# Editing an antibody against a polyhydroxyalkanoic acid synthase

A glutamine projects from a helix on the target, and in the starting model both chains of an antibody Fv close around it. Acidic side chains sit nearby, followed along the chain by a largely hydrophobic loop, while a neighboring helix carries lysines and an arginine. The target is a polyhydroxyalkanoic acid synthase, or possibly one domain of it, from unclassified Deltaproteobacteria.

Every structure and outcome here comes from a structure prediction model, and none has been tested experimentally.

Target sequence: MPTLSRERVHNMSLDKAKETVEGIVEDVRQTYPMLVSNVEWNRDRTSAKVTGKMFKGDFTVNDTKVSIVLNLSLLAKPFMGKVEKRIDDKLVEYFG

Starting antibody: VH: EVQLVESGGGLVKPGGSLKLSCAASGFTFDKYQMSWVRQTPEKRLEWVAMIIDDFGFTYYPDSVKGRFTISRDNAKNTLYLQMSSLRSEDTAMYYCARFNVRRGLQYWGQGTLVTVSA VL: DIQMTQSPASQSASLGESVTITCLASQTVGTYLAWYQQKPGKSPQLLIYAASKLADGVPSRFSGSGSGTKFSFKISSLQAEDFVSYYCQQNHGGRGTFGGGTKLEIK

Residues are numbered sequentially along each chain, without an antibody numbering scheme; the glutamine is target Gln30. Each variant is built on and compared with the baseline, the best design so far.

## Heavy-chain F57V

Heavy-chain Phe57, in CDR-H2, rests against target Tyr32 and Leu35. Swapping it for valine is predicted to weaken binding, so the baseline stays. The variant has no reliable docked position; valine may be too short to cover this hydrophobic patch.

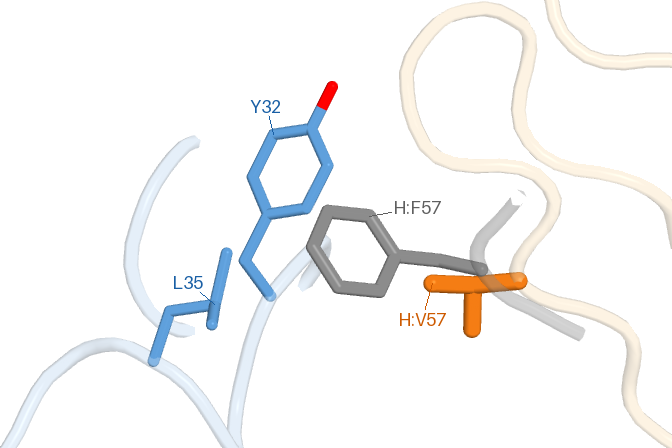
Heavy-chain F57V beside target Tyr32 and Leu35, with the old side chain gray, the new one orange and target residues blue. Here and below, any dashes link polar atoms that lie close in one sampled model; some don't hold up in repeat predictions, and the text doesn't count them.

## Light-chain H92F

In CDR-L3, light-chain His92 lies against target Gln30 and hydrogen-bonds to it. With phenylalanine here, predicted binding is essentially unchanged, and histidine stays. The new ring keeps the packing without the hydrogen bond, suggesting that this bond is dispensable, although contacts also shift elsewhere.

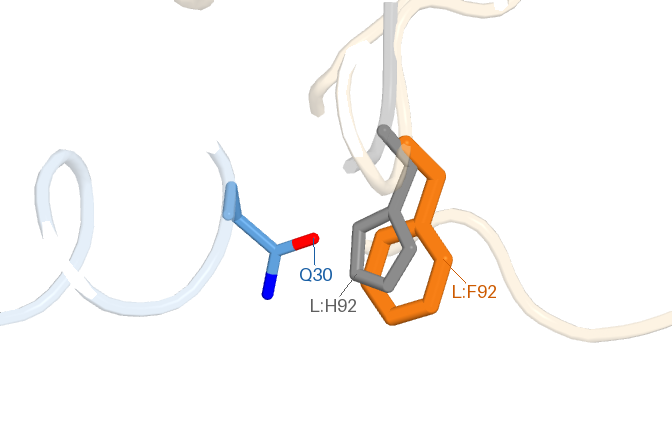
Light-chain H92F next to target Gln30.

## Light-chain Y32N

Light-chain Tyr32, in CDR-L1, lies across target Glu26, Asp27 and Gln30, hydrogen-bonding to the side chain and backbone of Asp27. The asparagine variant ranks far worse and is dropped. It cannot be placed confidently on the target. Asparagine can form hydrogen bonds, but probably lacks the reach to span this helix face.

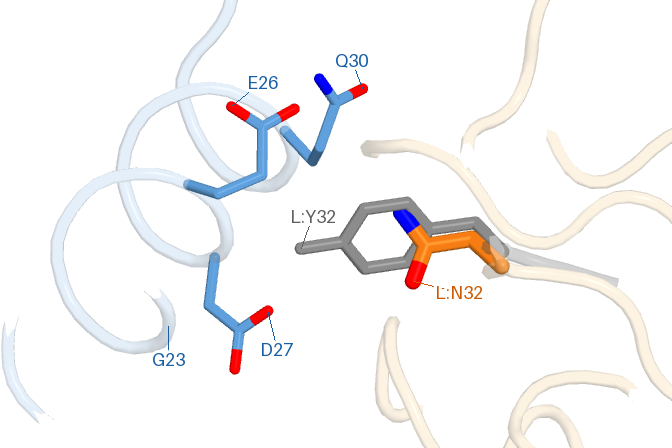
Light-chain Y32N, overlaid on the baseline pose, with target Gly23, Glu26, Asp27 and Gln30.

## Heavy-chain F55Q/Y59R/V101I

Heavy-chain Phe55 contacts target Phe79 and Lys82. Heavy-chain Tyr59 hydrogen-bonds to the backbone of target Thr31 and covers Pro33 and Met34, while heavy-chain Val101 meets target Asp27 and Gln30.

Together, the edits are predicted to diminish binding sharply, and none is kept. No dependable pose emerges. Losing two aromatic rings could be responsible, but the isoleucine cannot be cleared either.

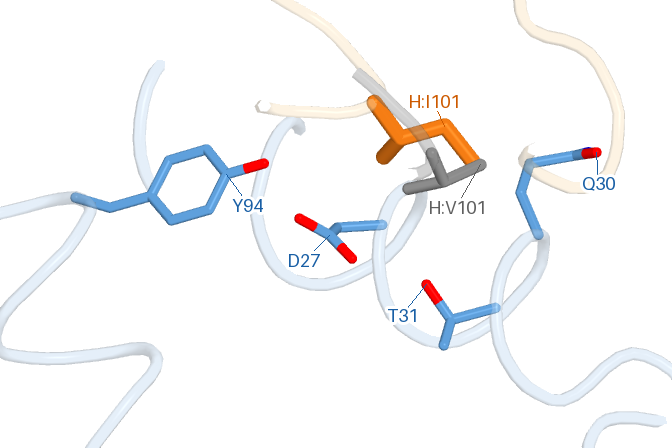
Heavy-chain V101I with target Asp27, Gln30, Thr31 and Tyr94.

## Light-chain G94N

Light-chain Gly94, in CDR-L3, only grazes target Gln30. Asparagine is predicted to strengthen binding, and this variant becomes the baseline.

The new residue hydrogen-bonds to the backbone of target Gln30 and Thr31. A short amide seems well suited to the end of a helix, where backbone groups often lack partners. Elsewhere, heavy-chain Lys31 gains a salt bridge to target Asp89, which may also contribute.

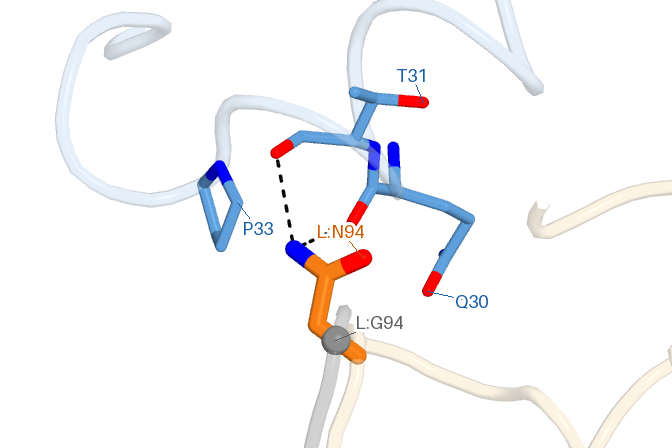
Light-chain G94N near target Gln30, Thr31 and Pro33.

## Heavy-chain F55L and light-chain N94R

Heavy-chain Phe55 now leans on target Phe79, and light-chain Asn94 makes the backbone bonds just described. With leucine and arginine in their places, predicted binding is greatly reduced, and the baseline holds.

The docking becomes uncertain. Arginine may be too long for the backbone site, or leucine a poor substitute for a flat ring; this variant cannot separate the two.

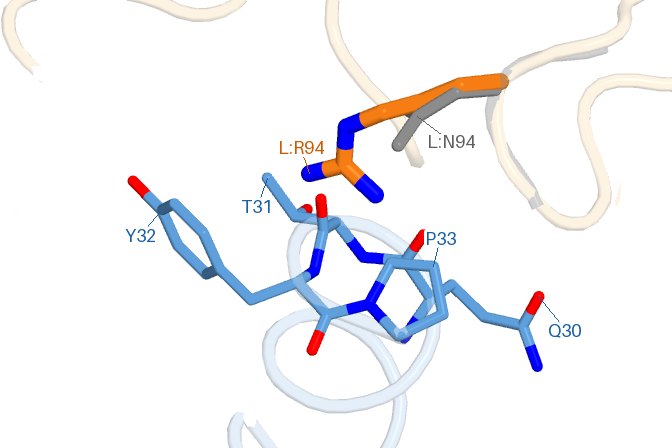
Light-chain N94R, overlaid on the baseline pose, with target Gln30, Thr31, Tyr32 and Pro33.

## Heavy-chain T28Q/R102V and light-chain N94Q

Heavy-chain Thr28 brushes target Lys85, heavy-chain Arg102 in CDR-H3 lies against target Asp27 and Tyr94, and light-chain Asn94 bonds to the target backbone. This combination ranks far worse and is discarded.

There is no trustworthy pose to inspect. Valine removes a positive charge beside an aspartate and glutamine lengthens the amide at light-chain position 94, but the blame cannot be assigned.

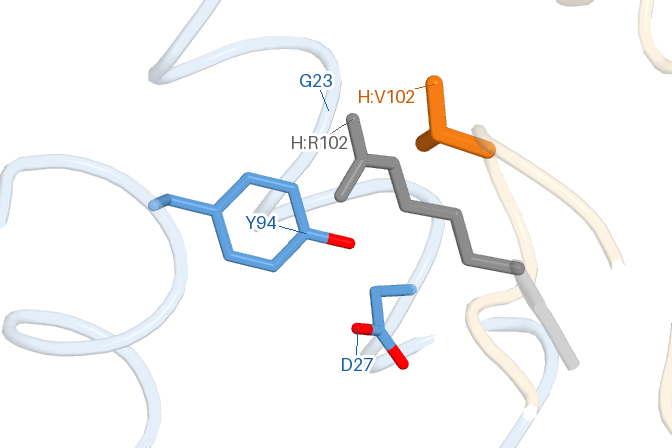
Heavy-chain R102V with target Gly23, Asp27 and Tyr94.

## Heavy-chain R102Q

Here heavy-chain Arg102, the neighbor of target Asp27 and Tyr94, changes alone. Glutamine is predicted to be strongly deleterious, so arginine remains.

Again the antibody finds no convincing position. Glutamine is polar and fairly long, which suggests that arginine's charge or extra reach matters. Losing it might also account for the previous result.

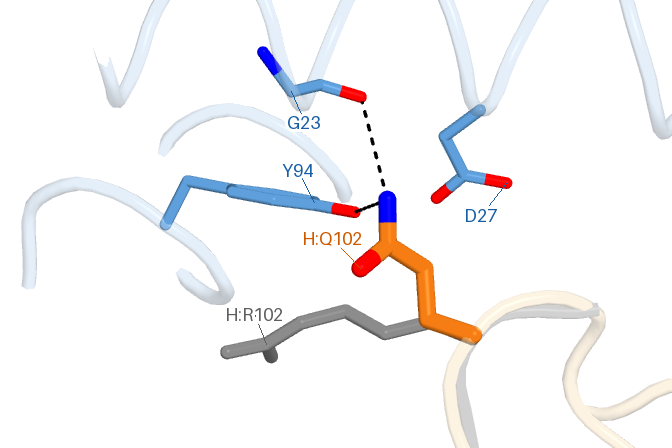
Heavy-chain R102Q with target Gly23, Asp27 and Tyr94.

## Light-chain G93L

Light-chain Gly93 hydrogen-bonds to target Gln30 through its own backbone. Leucine is predicted to boost binding and is carried forward.

The backbone bond survives, and the added side chain nestles against target Gln30 and Pro33. It probably helps by burying surface that glycine leaves uncovered.

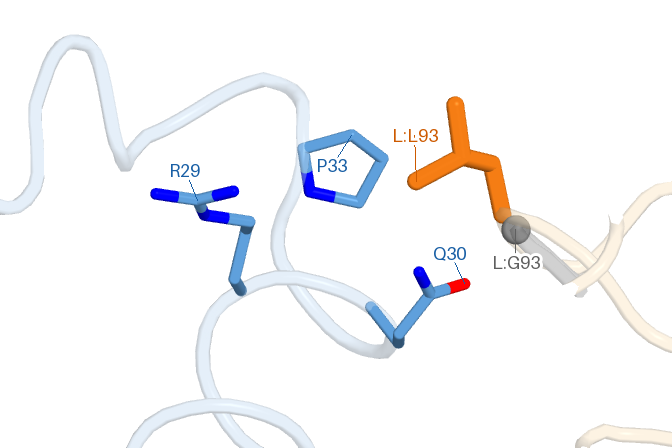
Light-chain G93L beside target Arg29, Gln30 and Pro33.

## Heavy-chain F55Y

In this baseline, heavy-chain Phe55 touches target Tyr32 and Phe79. The tyrosine variant ranks worse and is set aside. Its ring retains the contact with Phe79 but loses Tyr32, perhaps because the hydroxyl fits awkwardly in these hydrophobic surroundings.

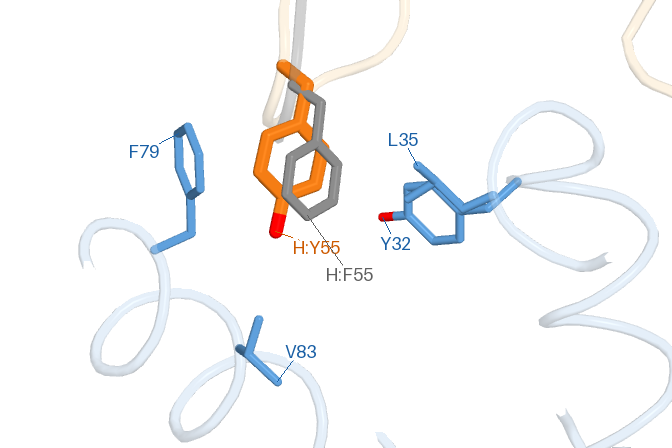
Heavy-chain F55Y among target Tyr32, Leu35, Phe79 and Val83.

## Heavy-chain K31E/Y32S/Q33H

In CDR-H1, heavy-chain Lys31 forms a salt bridge with target Asp89, heavy-chain Tyr32 has no lasting target contact, and heavy-chain Gln33 skims target Thr31. Predicted binding is improved, and all three edits enter the baseline.

Heavy-chain Glu31 pairs with target Lys85, though it also sits near the like-charged Asp89. Heavy-chain His33 settles against target Thr31, while the serine makes no steady contact. The new charge pair and closer packing are both plausible contributors, but neither is isolated.

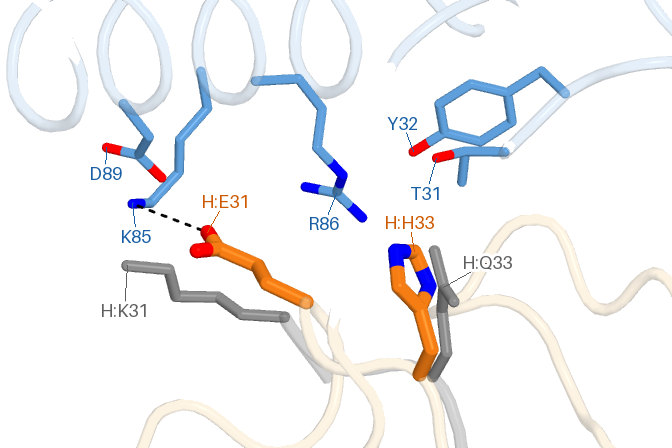
Heavy-chain K31E and Q33H with target Thr31, Tyr32, Lys85, Arg86 and Asp89.

## Heavy-chain R102Y

Heavy-chain Arg102 now forms a salt bridge with target Asp27 and rests on target Tyr94. Tyrosine is predicted to weaken binding severely and is not adopted.

The complex cannot be modelled with confidence. Small, polar and aromatic replacements all lack arginine's positive charge, making its pairing with Asp27 the likeliest common factor.

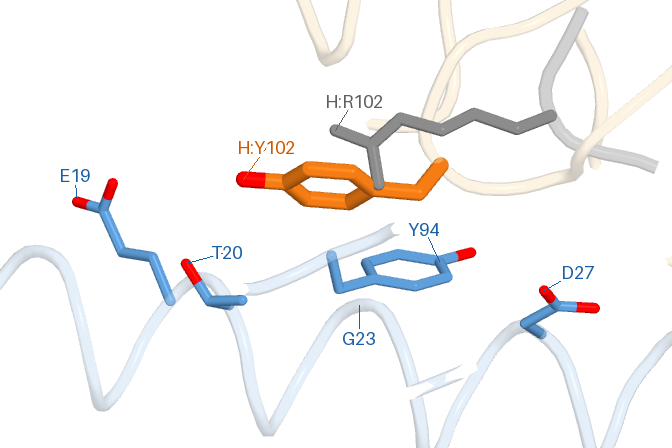
Heavy-chain R102Y with target Glu19, Thr20, Gly23, Asp27 and Tyr94.

## Heavy-chain F57M and light-chain L93I

Heavy-chain Phe57 now covers target Met34 and Leu35. Light-chain Leu93 contacts target Gln30 and Pro33, with its backbone bonded to Gln30. The paired edits rank far worse, leaving the baseline intact.

Isoleucine preserves leucine's contacts, whereas methionine leaves target Met34 and Leu35 for Tyr32. That points toward the lost ring, in line with F57V, though it does not rule out a cost from isoleucine.

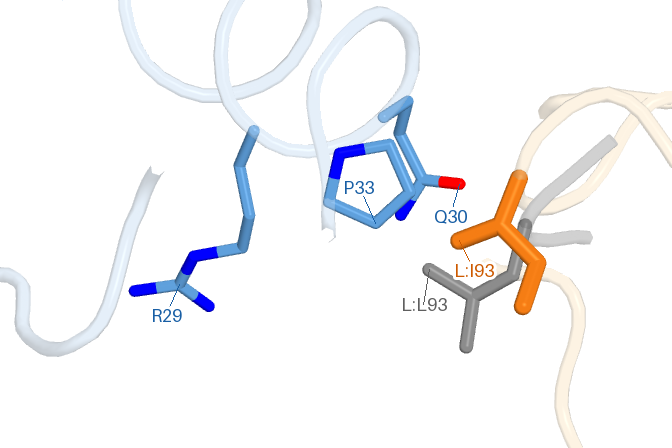
Light-chain L93I beside target Arg29, Gln30 and Pro33.

## Heavy-chain N100F and light-chain Y32R

Heavy-chain Asn100 only just reaches target Glu93. Light-chain Tyr32 lies on target Glu26 and Gln30 and hydrogen-bonds to Asp27. The combination is predicted to be roughly neutral and is not carried forward.

Phenylalanine finds no steady partner. Arginine gives up the Asp27 bonds but forms a salt bridge with target Glu26 and a hydrogen bond with Gln30. Unlike asparagine, it may be long enough to stand in for tyrosine, though the two edits could offset each other.

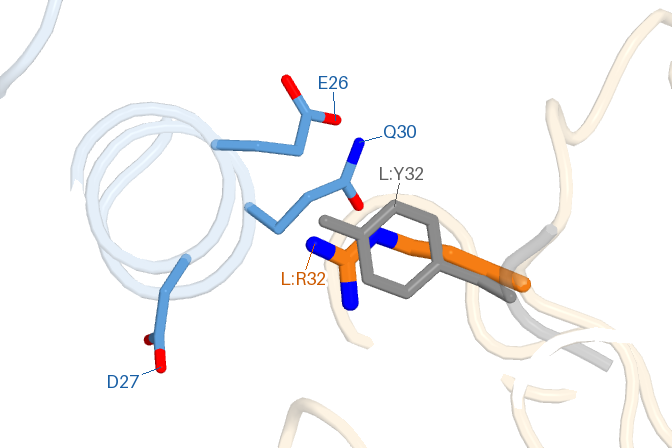
Light-chain Y32R with target Glu26, Asp27 and Gln30.

## Heavy-chain N100H and light-chain K53N

Heavy-chain Asn100 still sits at the fringe of target Glu93, and light-chain Lys53, in CDR-L2, has no consistent target contact. Changing both is predicted to be beneficial, and the baseline takes them on.

Histidine hydrogen-bonds to target Glu93, which phenylalanine's side chain cannot do. This is the most visible explanation, but the light-chain edit, although still out of contact, could act indirectly.

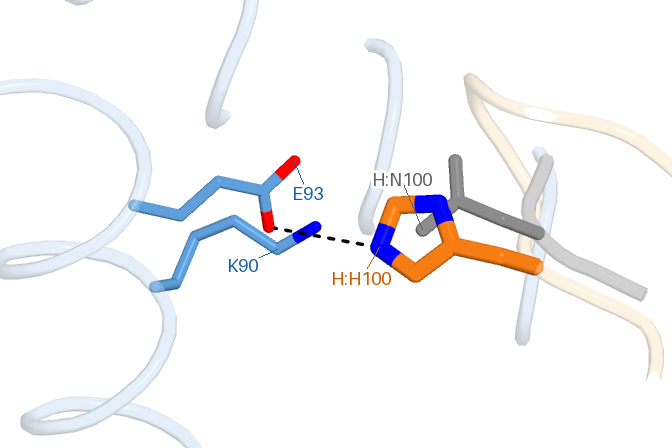
Heavy-chain N100H near target Lys90 and Glu93.

## Heavy-chain E31W/D53N and light-chain L93F

Heavy-chain Glu31 pairs with target Lys85. Heavy-chain Asp53 forms a salt bridge with target Arg86 and a hydrogen bond with target Tyr32. Light-chain Leu93 holds target Gln30 and Pro33. Predicted binding is markedly reduced, and the edits are dropped.

Tryptophan spreads over target Lys82, Lys85 and Arg86, and asparagine keeps the Tyr32 bond, but both salt bridges disappear. Phenylalanine scarcely meets Gln30, and heavy-chain Arg102 loses hold of target Asp27 and Tyr94. Any of these losses could matter.

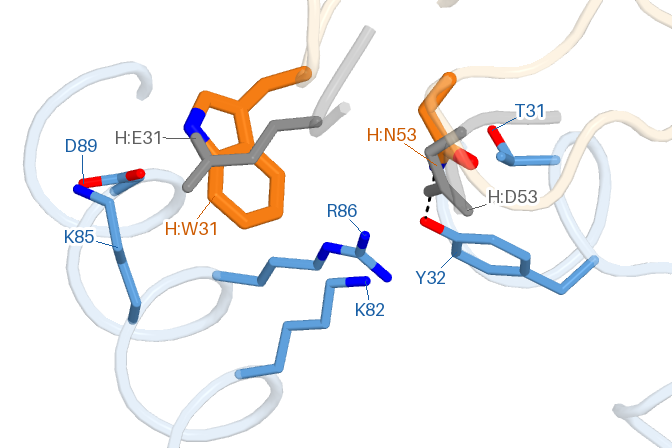
Heavy-chain E31W and D53N with target Thr31, Tyr32, Lys82, Lys85, Arg86 and Asp89.

## The resulting design

The best design carries heavy-chain K31E/Y32S/Q33H/N100H and light-chain K53N/G93L/G94N. It ranks far better than the start, with a confidently predicted interface.

Final antibody: VH: EVQLVESGGGLVKPGGSLKLSCAASGFTFDESHMSWVRQTPEKRLEWVAMIIDDFGFTYYPDSVKGRFTISRDNAKNTLYLQMSSLRSEDTAMYYCARFHVRRGLQYWGQGTLVTVSA VL: DIQMTQSPASQSASLGESVTITCLASQTVGTYLAWYQQKPGKSPQLLIYAASNLADGVPSRFSGSGSGTKFSFKISSLQAEDFVSYYCQQNHLNRGTFGGGTKLEIK

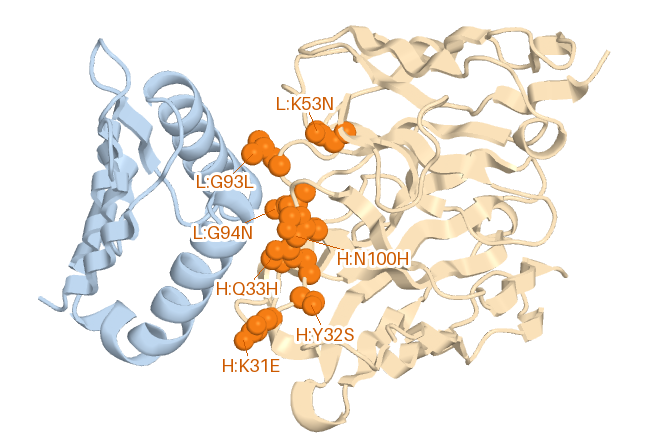
The whole final complex, with the target pale blue, the antibody pale orange and side chains that differ from the start as orange spheres.

## What this target wants

Around target Gln30, the predictions favor asparagine at light-chain position 94 for backbone hydrogen bonds and leucine at 93 for packing against target Pro33. Light-chain position 32 appears to need a long side chain that can hydrogen-bond, such as tyrosine or possibly arginine, while 92 accepts histidine or phenylalanine.

On the heavy chain, they favor Arg102 beside target Asp27, and Phe55 and Phe57 against the hydrophobic patch around target Tyr32, Met34 and Leu35. Acidic heavy-chain residues at 31, 53 and 54 complement target Lys85, Arg86 and Lys82, while histidines at 33 and 100 reach target Thr31 and Glu93, though none of these is tested alone.

The predictions argue against neutralizing heavy-chain Arg102, shortening light-chain Tyr32 or replacing either CDR-H2 phenylalanine, even with a close relative. The most promising places to edit are those where the antibody sits near the target but makes little side-chain contact.